Client: The target is a MarR-type helix-turn-helix domain-containing protein from Pseudomonadota, possibly just one domain of it. The site spans helices, strands and adjoining loops, and the binder is a nanobody.

Target sequence: MHEVSLMVAKIFNREVRDFELTRSQWQVLYLLYTEGPLTQTQIAERLLMAKPPLGKIVDRLEDASWVERMPDASDKRVKRVVLTGRIRPLLPELENVVEQIEEILLDGIPIEERDRLIGQLQRVRANLRQRLFDQG

Starting nanobody: QVQLVESGGGLVQAGGSLRLSCAASGFTDEPVSEYWYRQAPGKEREWVAAIFIYNGIIEYADSVKGRFTISRDNAKNTVYLQMNSLKPEDTAVYYCYVIDVGKYWGQGTQVTVSA

This is the structural model for those sequences.
């Protein structure tokens, strides 16, 4: 599991290196695309990253006009990160890179076994998310 | 040339309703985000409602939740703000704001809510 995760990260970095964005930057942009505006704390939690490294990633994305920070309606001290229109031509590529990596991962696995494997991994993920985010 | 044209403002009694419209033209692509702001006399412009067009998420400021509804007609490239249960403190100039590659403001439409 851990080694597979590290190898996936290396393959991802190779597939996106021509786009002038790091894997972490792609992950932030994709997360904002799928979940909408989020605070930096929420982004850090979703990506399982520490707040200071995430803040630097968001700073670079904002400096390059991929995102903007806007004040939260409830708490002016809190900023939400929103996508700009610069991302529009790249959104299909964000999703396509994920699909291509999945095809690499599943190569040589018969189609009839793929759904079973995916279901088992989803169950493992659900068990982990329950322990990470199940707080009373 | 990008243009944002607001309409639907006016005078209404407390408890009444108004529907604001913001028609957008001159964009080559659909905007990614659209907002309503308001500015009361002597106050800073404040965020009221947003629609994030790329994923359909909608958000409201706490002061208007449950009373205001933002919606969009994609075919007309028009965003609406349905304002119900209006209060005198909702009196303000309401502005449409669009984020795309650039940032664009409308001219504003006056909403006045009398006691």
């Amino acid at each position: 599991m851990h080694e597979v995760s590290l190898m996936v990260a290396k393959i991802f970095n190779r597939e996106v290196r021509d786009f002038e964005l790091t894997r972490s930057q792609w992950q932030v942009l994709y997360l904002l695309y799928t979940e909408g505006p989020l605070t930096q704390t929420q982004i850090a939690e979703r990506l399982l990253m520490a707040k200071p490294p995430l803040g630097k990633i968001v700073d670079r994305l904002e400096d390059a006009s991929w995102v903007e920070r806007m004040p939260d309606a409830s708490d002016k001290r809190v900023k939400r990160v929103v996508l700009t229109g610069r991302i529009r031509p790249l959104l299909p590529e964000l999703e396509n890179v994920v699909e291509q990596i999945e095809e690499i991962l599943l190569d040589g696995i018969p189609i009839e076994e793929r759904d079973r494997l995916i279901g088992q991994l989803q169950r493992v993920r659900a068990n982990l998310r329950q322990r990470l985010f199940d707080q009373g | 040339q990008v243009q944002l044209v607001e309409s639907g403002g006016g005078l209404v009694q407390a408890g009444g309703s108004l529907r604001l419209s913001c028609a957008a033209s001159g964009f080559t692509d659909e905007p990614v985000s659209e907002y309503w702001y308001r500015q009361a006399p002597g106050k800073e412009r404040e965020w009221v409602a947003a629609i994030f067009i790329y994923n359909g998420i909608i958000e409201y400021a706490d002061s208007v939740k449950g009373r205001f509804t933002i919606s969009r007609d994609n075919a007309k490239n028009t965003v609406y703000l349905q304002m119900n249960s209006l209060k005198p403190e909702d009196t303000a100039v309401y502005y449409c704001y669009v984020i795309d590659v650039g940032k664009y403001w409308g001219q504003g439409t006056q909403v006045t809510v009398s006691a």

Consultant: Every structure and binding effect here is a computed estimate that experiments would have to confirm. Numbering is sequential along each chain, with no antibody scheme. Each round compares one nanobody mutation with the current lead, initially your starting sequence.

Client: How does F52L affect the bound state?

Consultant: It is predicted to destabilise it. This CDR2 position trades an aromatic ring for a smaller, branched side chain. Neither version can be placed reliably on the target, so contacts cannot explain the loss. Phe52 stays.

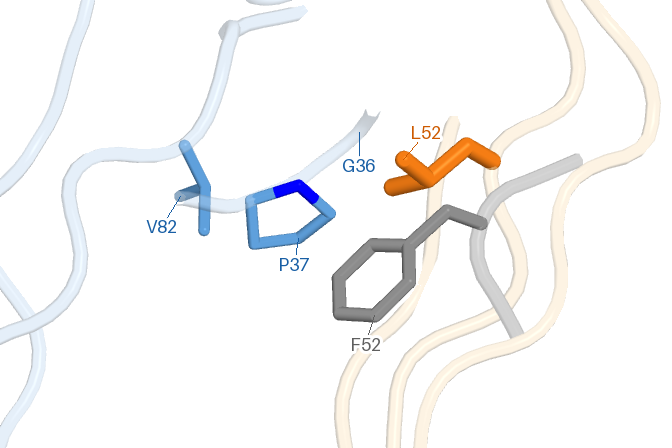
F52L near target Gly36, Pro37 and Val82, with the old side chain gray, the new one orange and target residues blue. The close-ups each come from a single predicted structure, whose polar contacts are dashed; the text goes by what most predictions agree on, which may be fewer bonds.

Client: Is it true that the Y54I variant and the current lead bind about equally?

Consultant: No, the variant is predicted to bind worse. Isoleucine removes both the ring and the hydroxyl from this CDR2 position. Either might matter, but both poses are too uncertain to tell. The lead is unchanged.

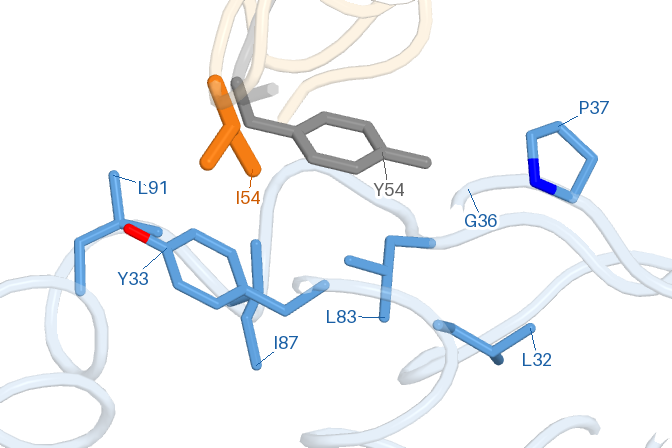
Y54I with target Tyr33, Leu83, Ile87 and Leu91.

Client: True or false: V32R strengthens binding.

Consultant: False; predicted binding weakens, and the mutation is dropped. A long, positively charged side chain replaces a compact hydrophobic one in CDR1. Bulk or charge may be unwelcome, though there is no dependable pose to confirm that.

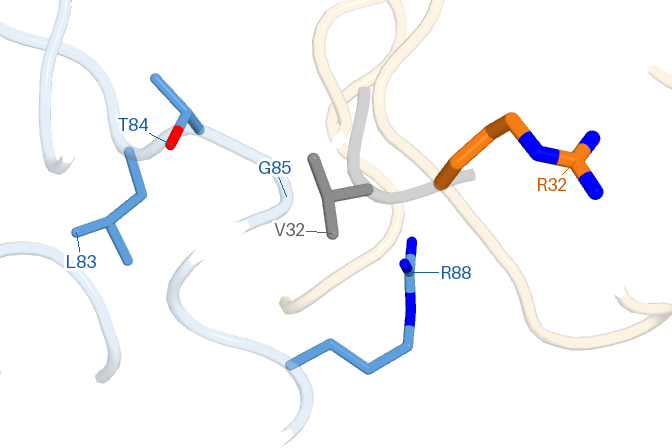
V32R beside target Leu83, Thr84, Gly85 and Arg88.

Client: Weaker or stronger with Y54L?

Consultant: Weaker, by prediction, so the binder keeps Tyr54. Placement remains uncertain, but with leucine and isoleucine both falling short, hydrophobicity alone seems insufficient here.

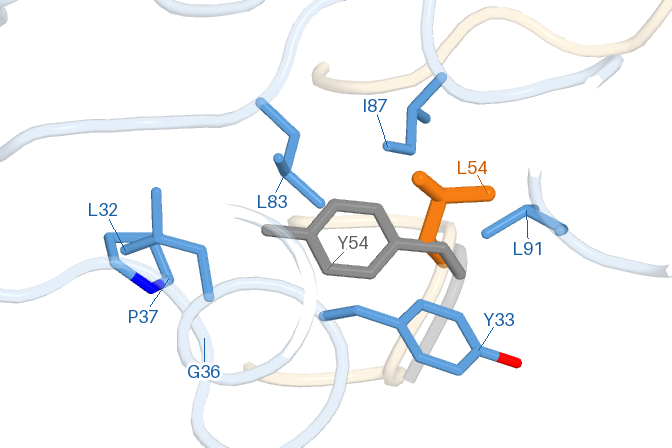
Y54L with target Tyr33, Leu83, Ile87 and Leu91.

Client: After D29N, does binding go down?

Consultant: No, it is predicted to stay level. With the negative charge removed from this CDR1 position, the model does settle into a pose, where Asn29 rests against target Arg88. That brings no clear advantage, so the lead stands.

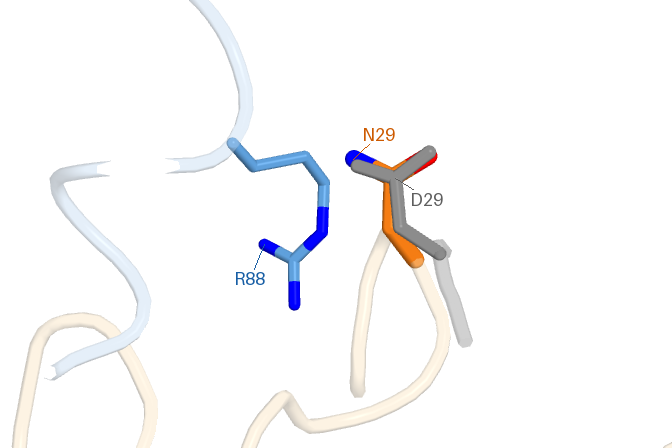
D29N beside target Arg88.

Client: What does Y54F do to the bound state?

Consultant: Its computed stability is about the same. Phenylalanine keeps the ring without the hydroxyl, and lies against target Tyr33, Leu83, Ile87 and Leu91. This largely hydrophobic patch is a plausible home for a ring, but the mutation is not adopted in this round.

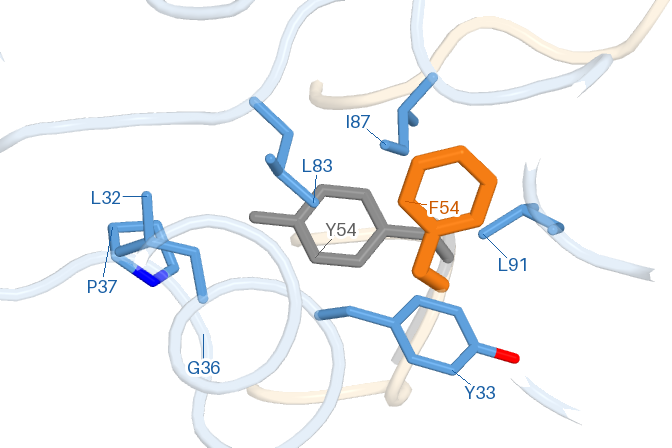
Y54F with target Tyr33, Leu83, Ile87 and Leu91.

Client: Would the E59Q variant and the current lead bind about equally?

Consultant: Yes, according to the prediction. An amide replaces a similarly sized acid in CDR2. Neither design has a trustworthy pose, so the role of that charge is unresolved, and Glu59 remains.

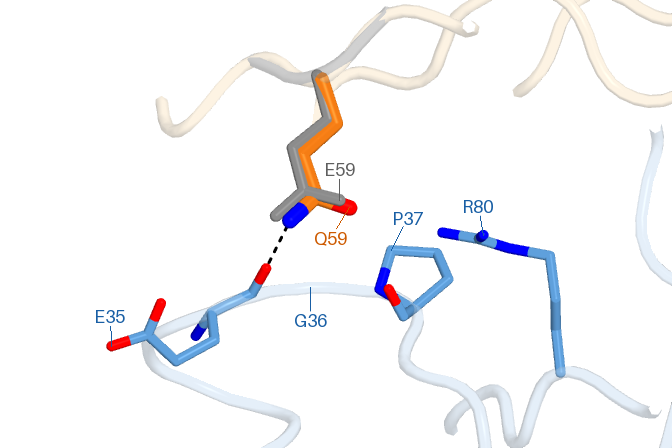
E59Q, with the old binder laid onto the new pose, near target Glu35, Gly36, Pro37 and Arg80.

Client: Does N55F strengthen binding?

Consultant: No, modelled binding gets weaker, and Asn55 stays. A large hydrophobic ring replaces a small polar group in CDR2. Added bulk or lost hydrogen bonding could be responsible, but no reliable contacts settle it.

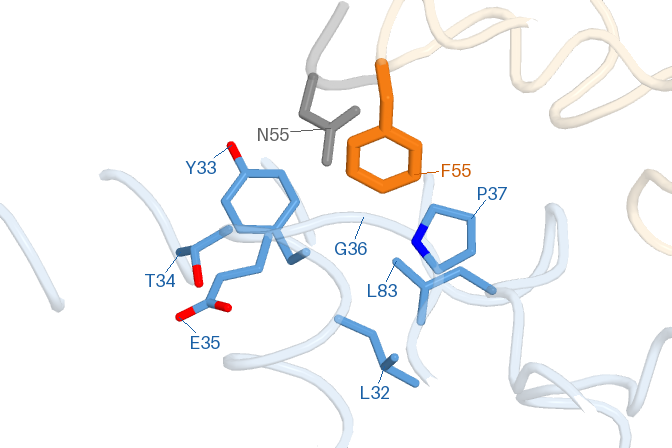
N55F near target Leu32, Tyr33, Gly36 and Pro37.

Client: Is the binder weaker or stronger with V32A?

Consultant: Stronger, in the prediction, and this becomes the current lead. Where the starting design has no clear placement, this one sets CDR1 Ala32 against target Thr84. Trimming valine to a methyl group may let the loop sit closer, which would also fit the setback with arginine.

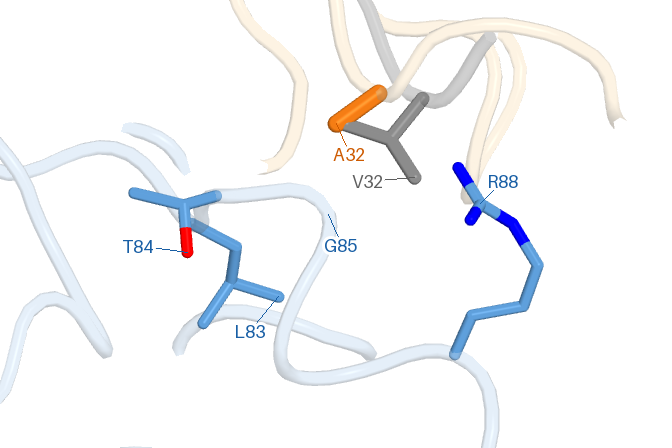
V32A beside target Leu83, Thr84, Gly85 and Arg88.

Client: With Ala32 carried forward, does P31T lower binding?

Consultant: Yes, predicted binding falls sharply. Pro31 in CDR1 only grazes target Arg88, yet with threonine the pose becomes unreliable. So light a contact hardly explains the loss; proline's rigid ring may instead hold the loop in shape. Pro31 is kept.

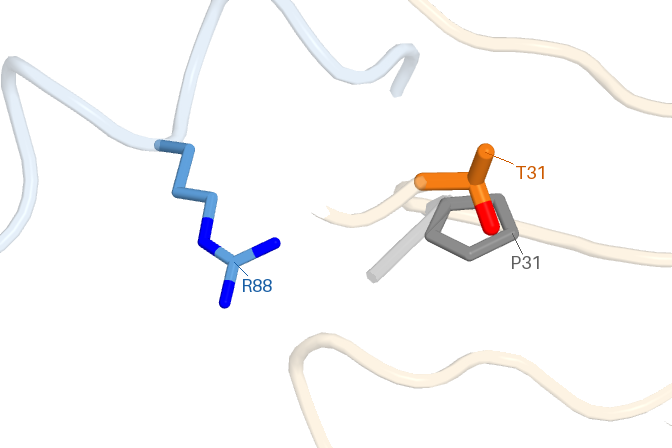
P31T beside target Arg88.

Client: How would you characterise the impact of E30D on the bound state?

Consultant: It is essentially unaltered in the model. Both acids hydrogen-bond to target Arg88 through their own backbone, which probably explains why shortening this CDR1 side chain matters little. The lead retains Glu30.

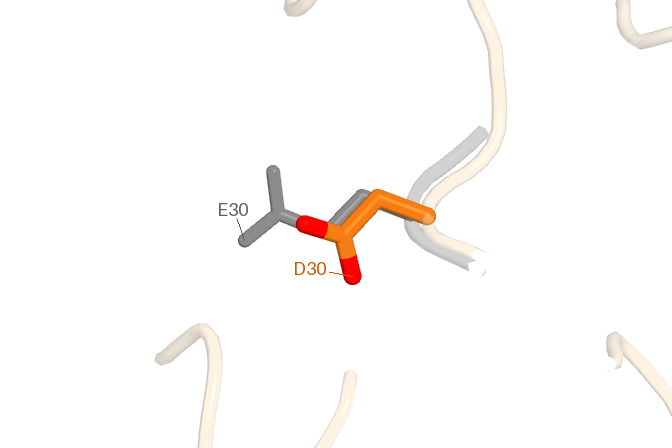
E30D, with no target residue close enough to be drawn.

Client: Suppose I claim that the Y54R variant binds about as well as the current lead.

Consultant: False; it is predicted to bind far worse and is set aside. The binder's Tyr54 leans on target Tyr33 and Leu83, whereas arginine leaves no convincing pose. A charged group is probably costly to bury against that nonpolar surface.

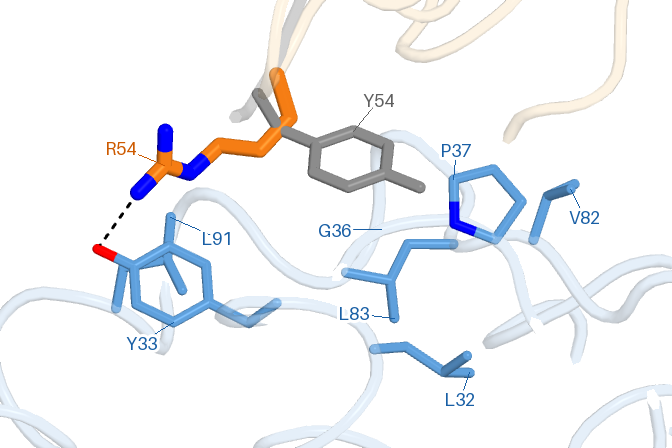
Y54R with target Tyr33, Val82, Leu83 and Leu91.

Client: True or false: Y54K improves binding.

Consultant: False; computed binding is much weaker, so the lead holds. The ring's packing against target Tyr33 and Leu83 again gives way to an uncertain placement. Lysine, like arginine, suggests that a flexible, positive side chain suits this patch poorly.

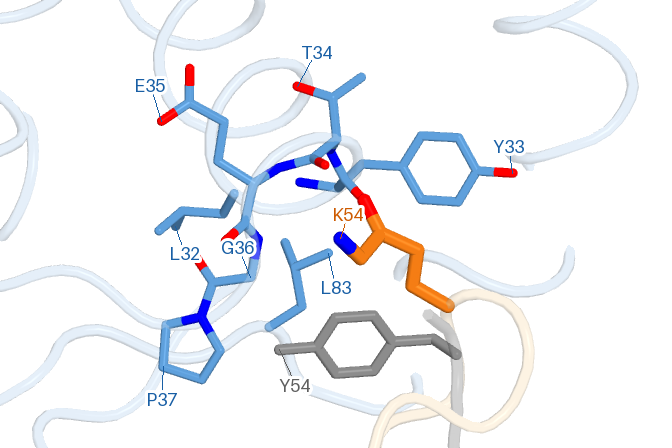
Y54K with target Leu32, Tyr33, Gly36 and Leu83.

Client: Weaker or stronger with Y54F, now alongside Ala32?

Consultant: Stronger, as modelled, making V32A/Y54F the current lead. Phe54 preserves the contacts with target Tyr33 and Leu83 and adds Ile87. In CDR3, binder Ile99 gains packing against target Glu68, and binder Val101 against target Gly85.

Losing the hydroxyl plausibly lets the ring settle further into the hydrophobic patch. The same mutation is about neutral alongside Val32, so its benefit appears to depend on the smaller residue in CDR1.

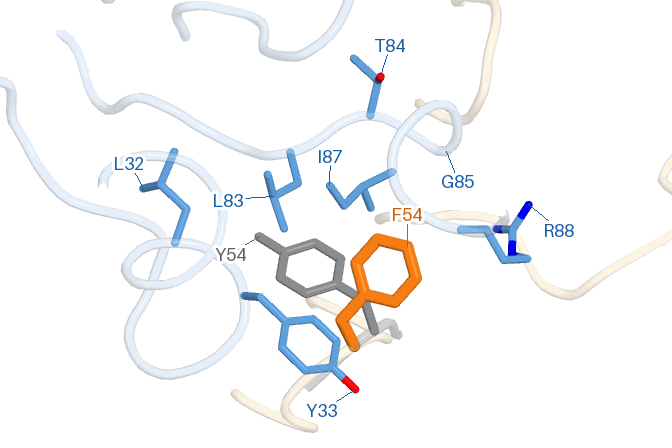
Y54F with target Tyr33, Leu83, Gly85 and Ile87.

Client: Does binding drop after N55Q?

Consultant: No, it is predicted to rise, and Gln55 joins the current lead. Asn55 hydrogen-bonds to the backbone of target Gly36. Gln55 bonds to the backbone of target Leu32 instead, while lying against Tyr33 and Gly36. The binder's Phe54 also picks up target Gly85.

The extra methylene seems to offer reach and packing while preserving an amide, which phenylalanine at this position cannot supply.

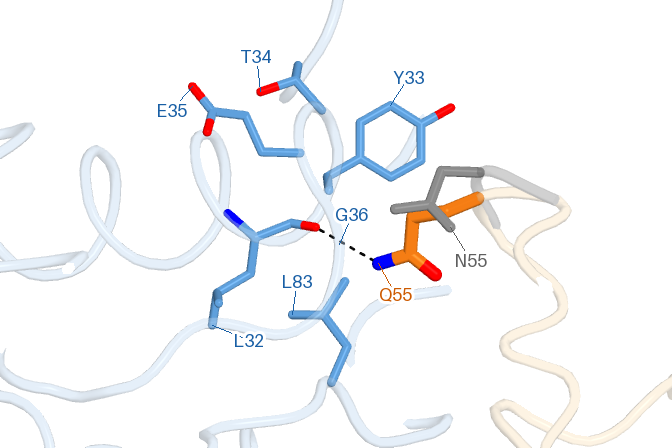
N55Q near target Leu32, Tyr33 and Gly36.

Client: What is the effect of A32P on the bound state?

Consultant: It is predicted to be destabilised, so Ala32 stays. Proline touches target Gly85 as well as Thr84, and binder Gln55 gains a hydrogen bond to the backbone of target Tyr33. However, binder Phe52 loses target Val82, and binder Phe54 loses target Gly85. Proline's bulk or rigidity may shift the CDR2 rings, costing more than the new contacts return.

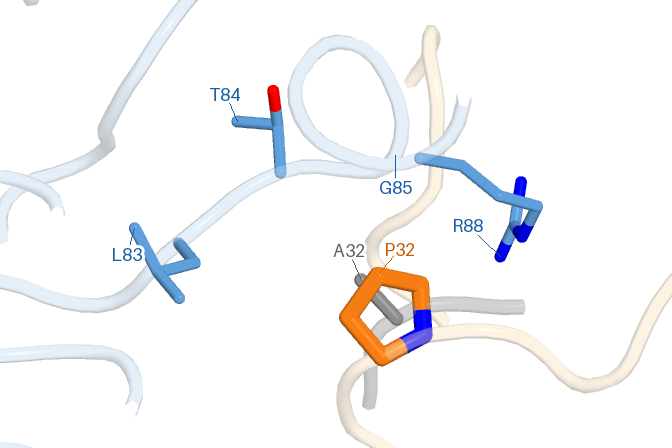
A32P beside target Leu83, Thr84, Gly85 and Arg88.

Client: True or false: the D100S variant and the current lead bind about equally.

Consultant: True, as predicted. Serine keeps this CDR3 position's backbone-to-backbone hydrogen bond with target Gly85 but gives up the salt bridge to target Arg88.

Contacts around that arginine rearrange: binder Asp29 loses its packing and salt bridge, Glu30 gains both, and the Pro31 backbone gains a hydrogen bond. Binder Tyr37 also loses contact with target Met70. The gains may offset the losses, and Asp100 stays.

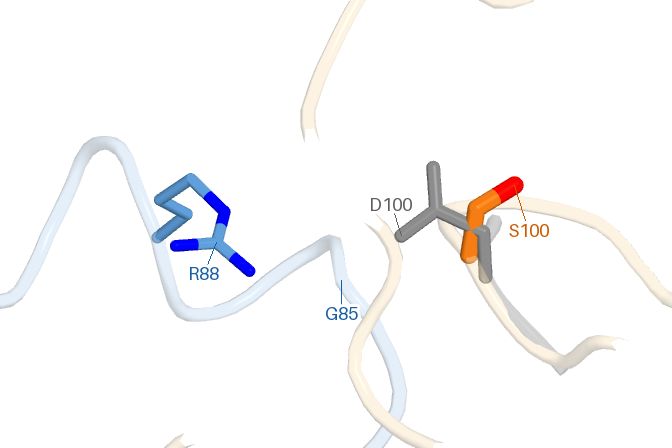
D100S beside target Gly85 and Arg88.

Client: Which design comes out best overall?

Consultant: V32A/Y54F/N55Q, which is predicted to bind far better than the start, with moderate confidence in its modelled interface.

Final sequence: QVQLVESGGGLVQAGGSLRLSCAASGFTDEPASEYWYRQAPGKEREWVAAIFIFQGIIEYADSVKGRFTISRDNAKNTVYLQMNSLKPEDTAVYYCYVIDVGKYWGQGTQVTVSA

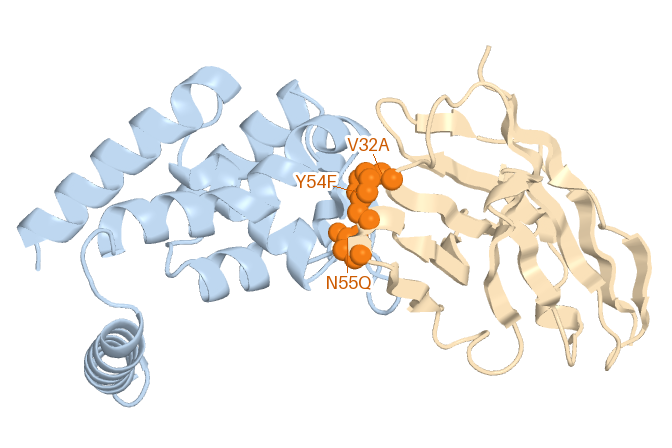
The whole final complex, with the target pale blue, the binder pale orange and the side chains that differ from the start as orange spheres.

Client: What does this target want from a binder?

Consultant: In CDR2, the predictions favor a nonpolar aromatic ring at 54, against target Tyr33, Leu83, Gly85, Ile87 and Leu91, and an amide at 55 long enough to reach the target's Leu32 backbone. They also favor keeping Phe52, over target Pro37 and Val82. In CDR1, they favor a small alanine at 32, against target Thr84, with proline before it.

Charge pairs surround this packing in the model. Binder Asp29 and Asp100 meet target Arg88, although each tolerates a neutral replacement in the design where it is tried. Binder Glu46, Glu59 and Lys103 pair with target Lys76, Arg80 and Glu68, respectively. Binder Tyr35, Tyr37, Tyr97 and Ile99 gather on target Met70, while framework Trp47 hydrogen-bonds to the target's Pro71 backbone, though no round tests these five positions.

The predictions argue most strongly against positive charge at 54 and threonine at 31. They also disfavor leucine or isoleucine at 54, leucine at 52, phenylalanine at 55, and arginine or proline at 32.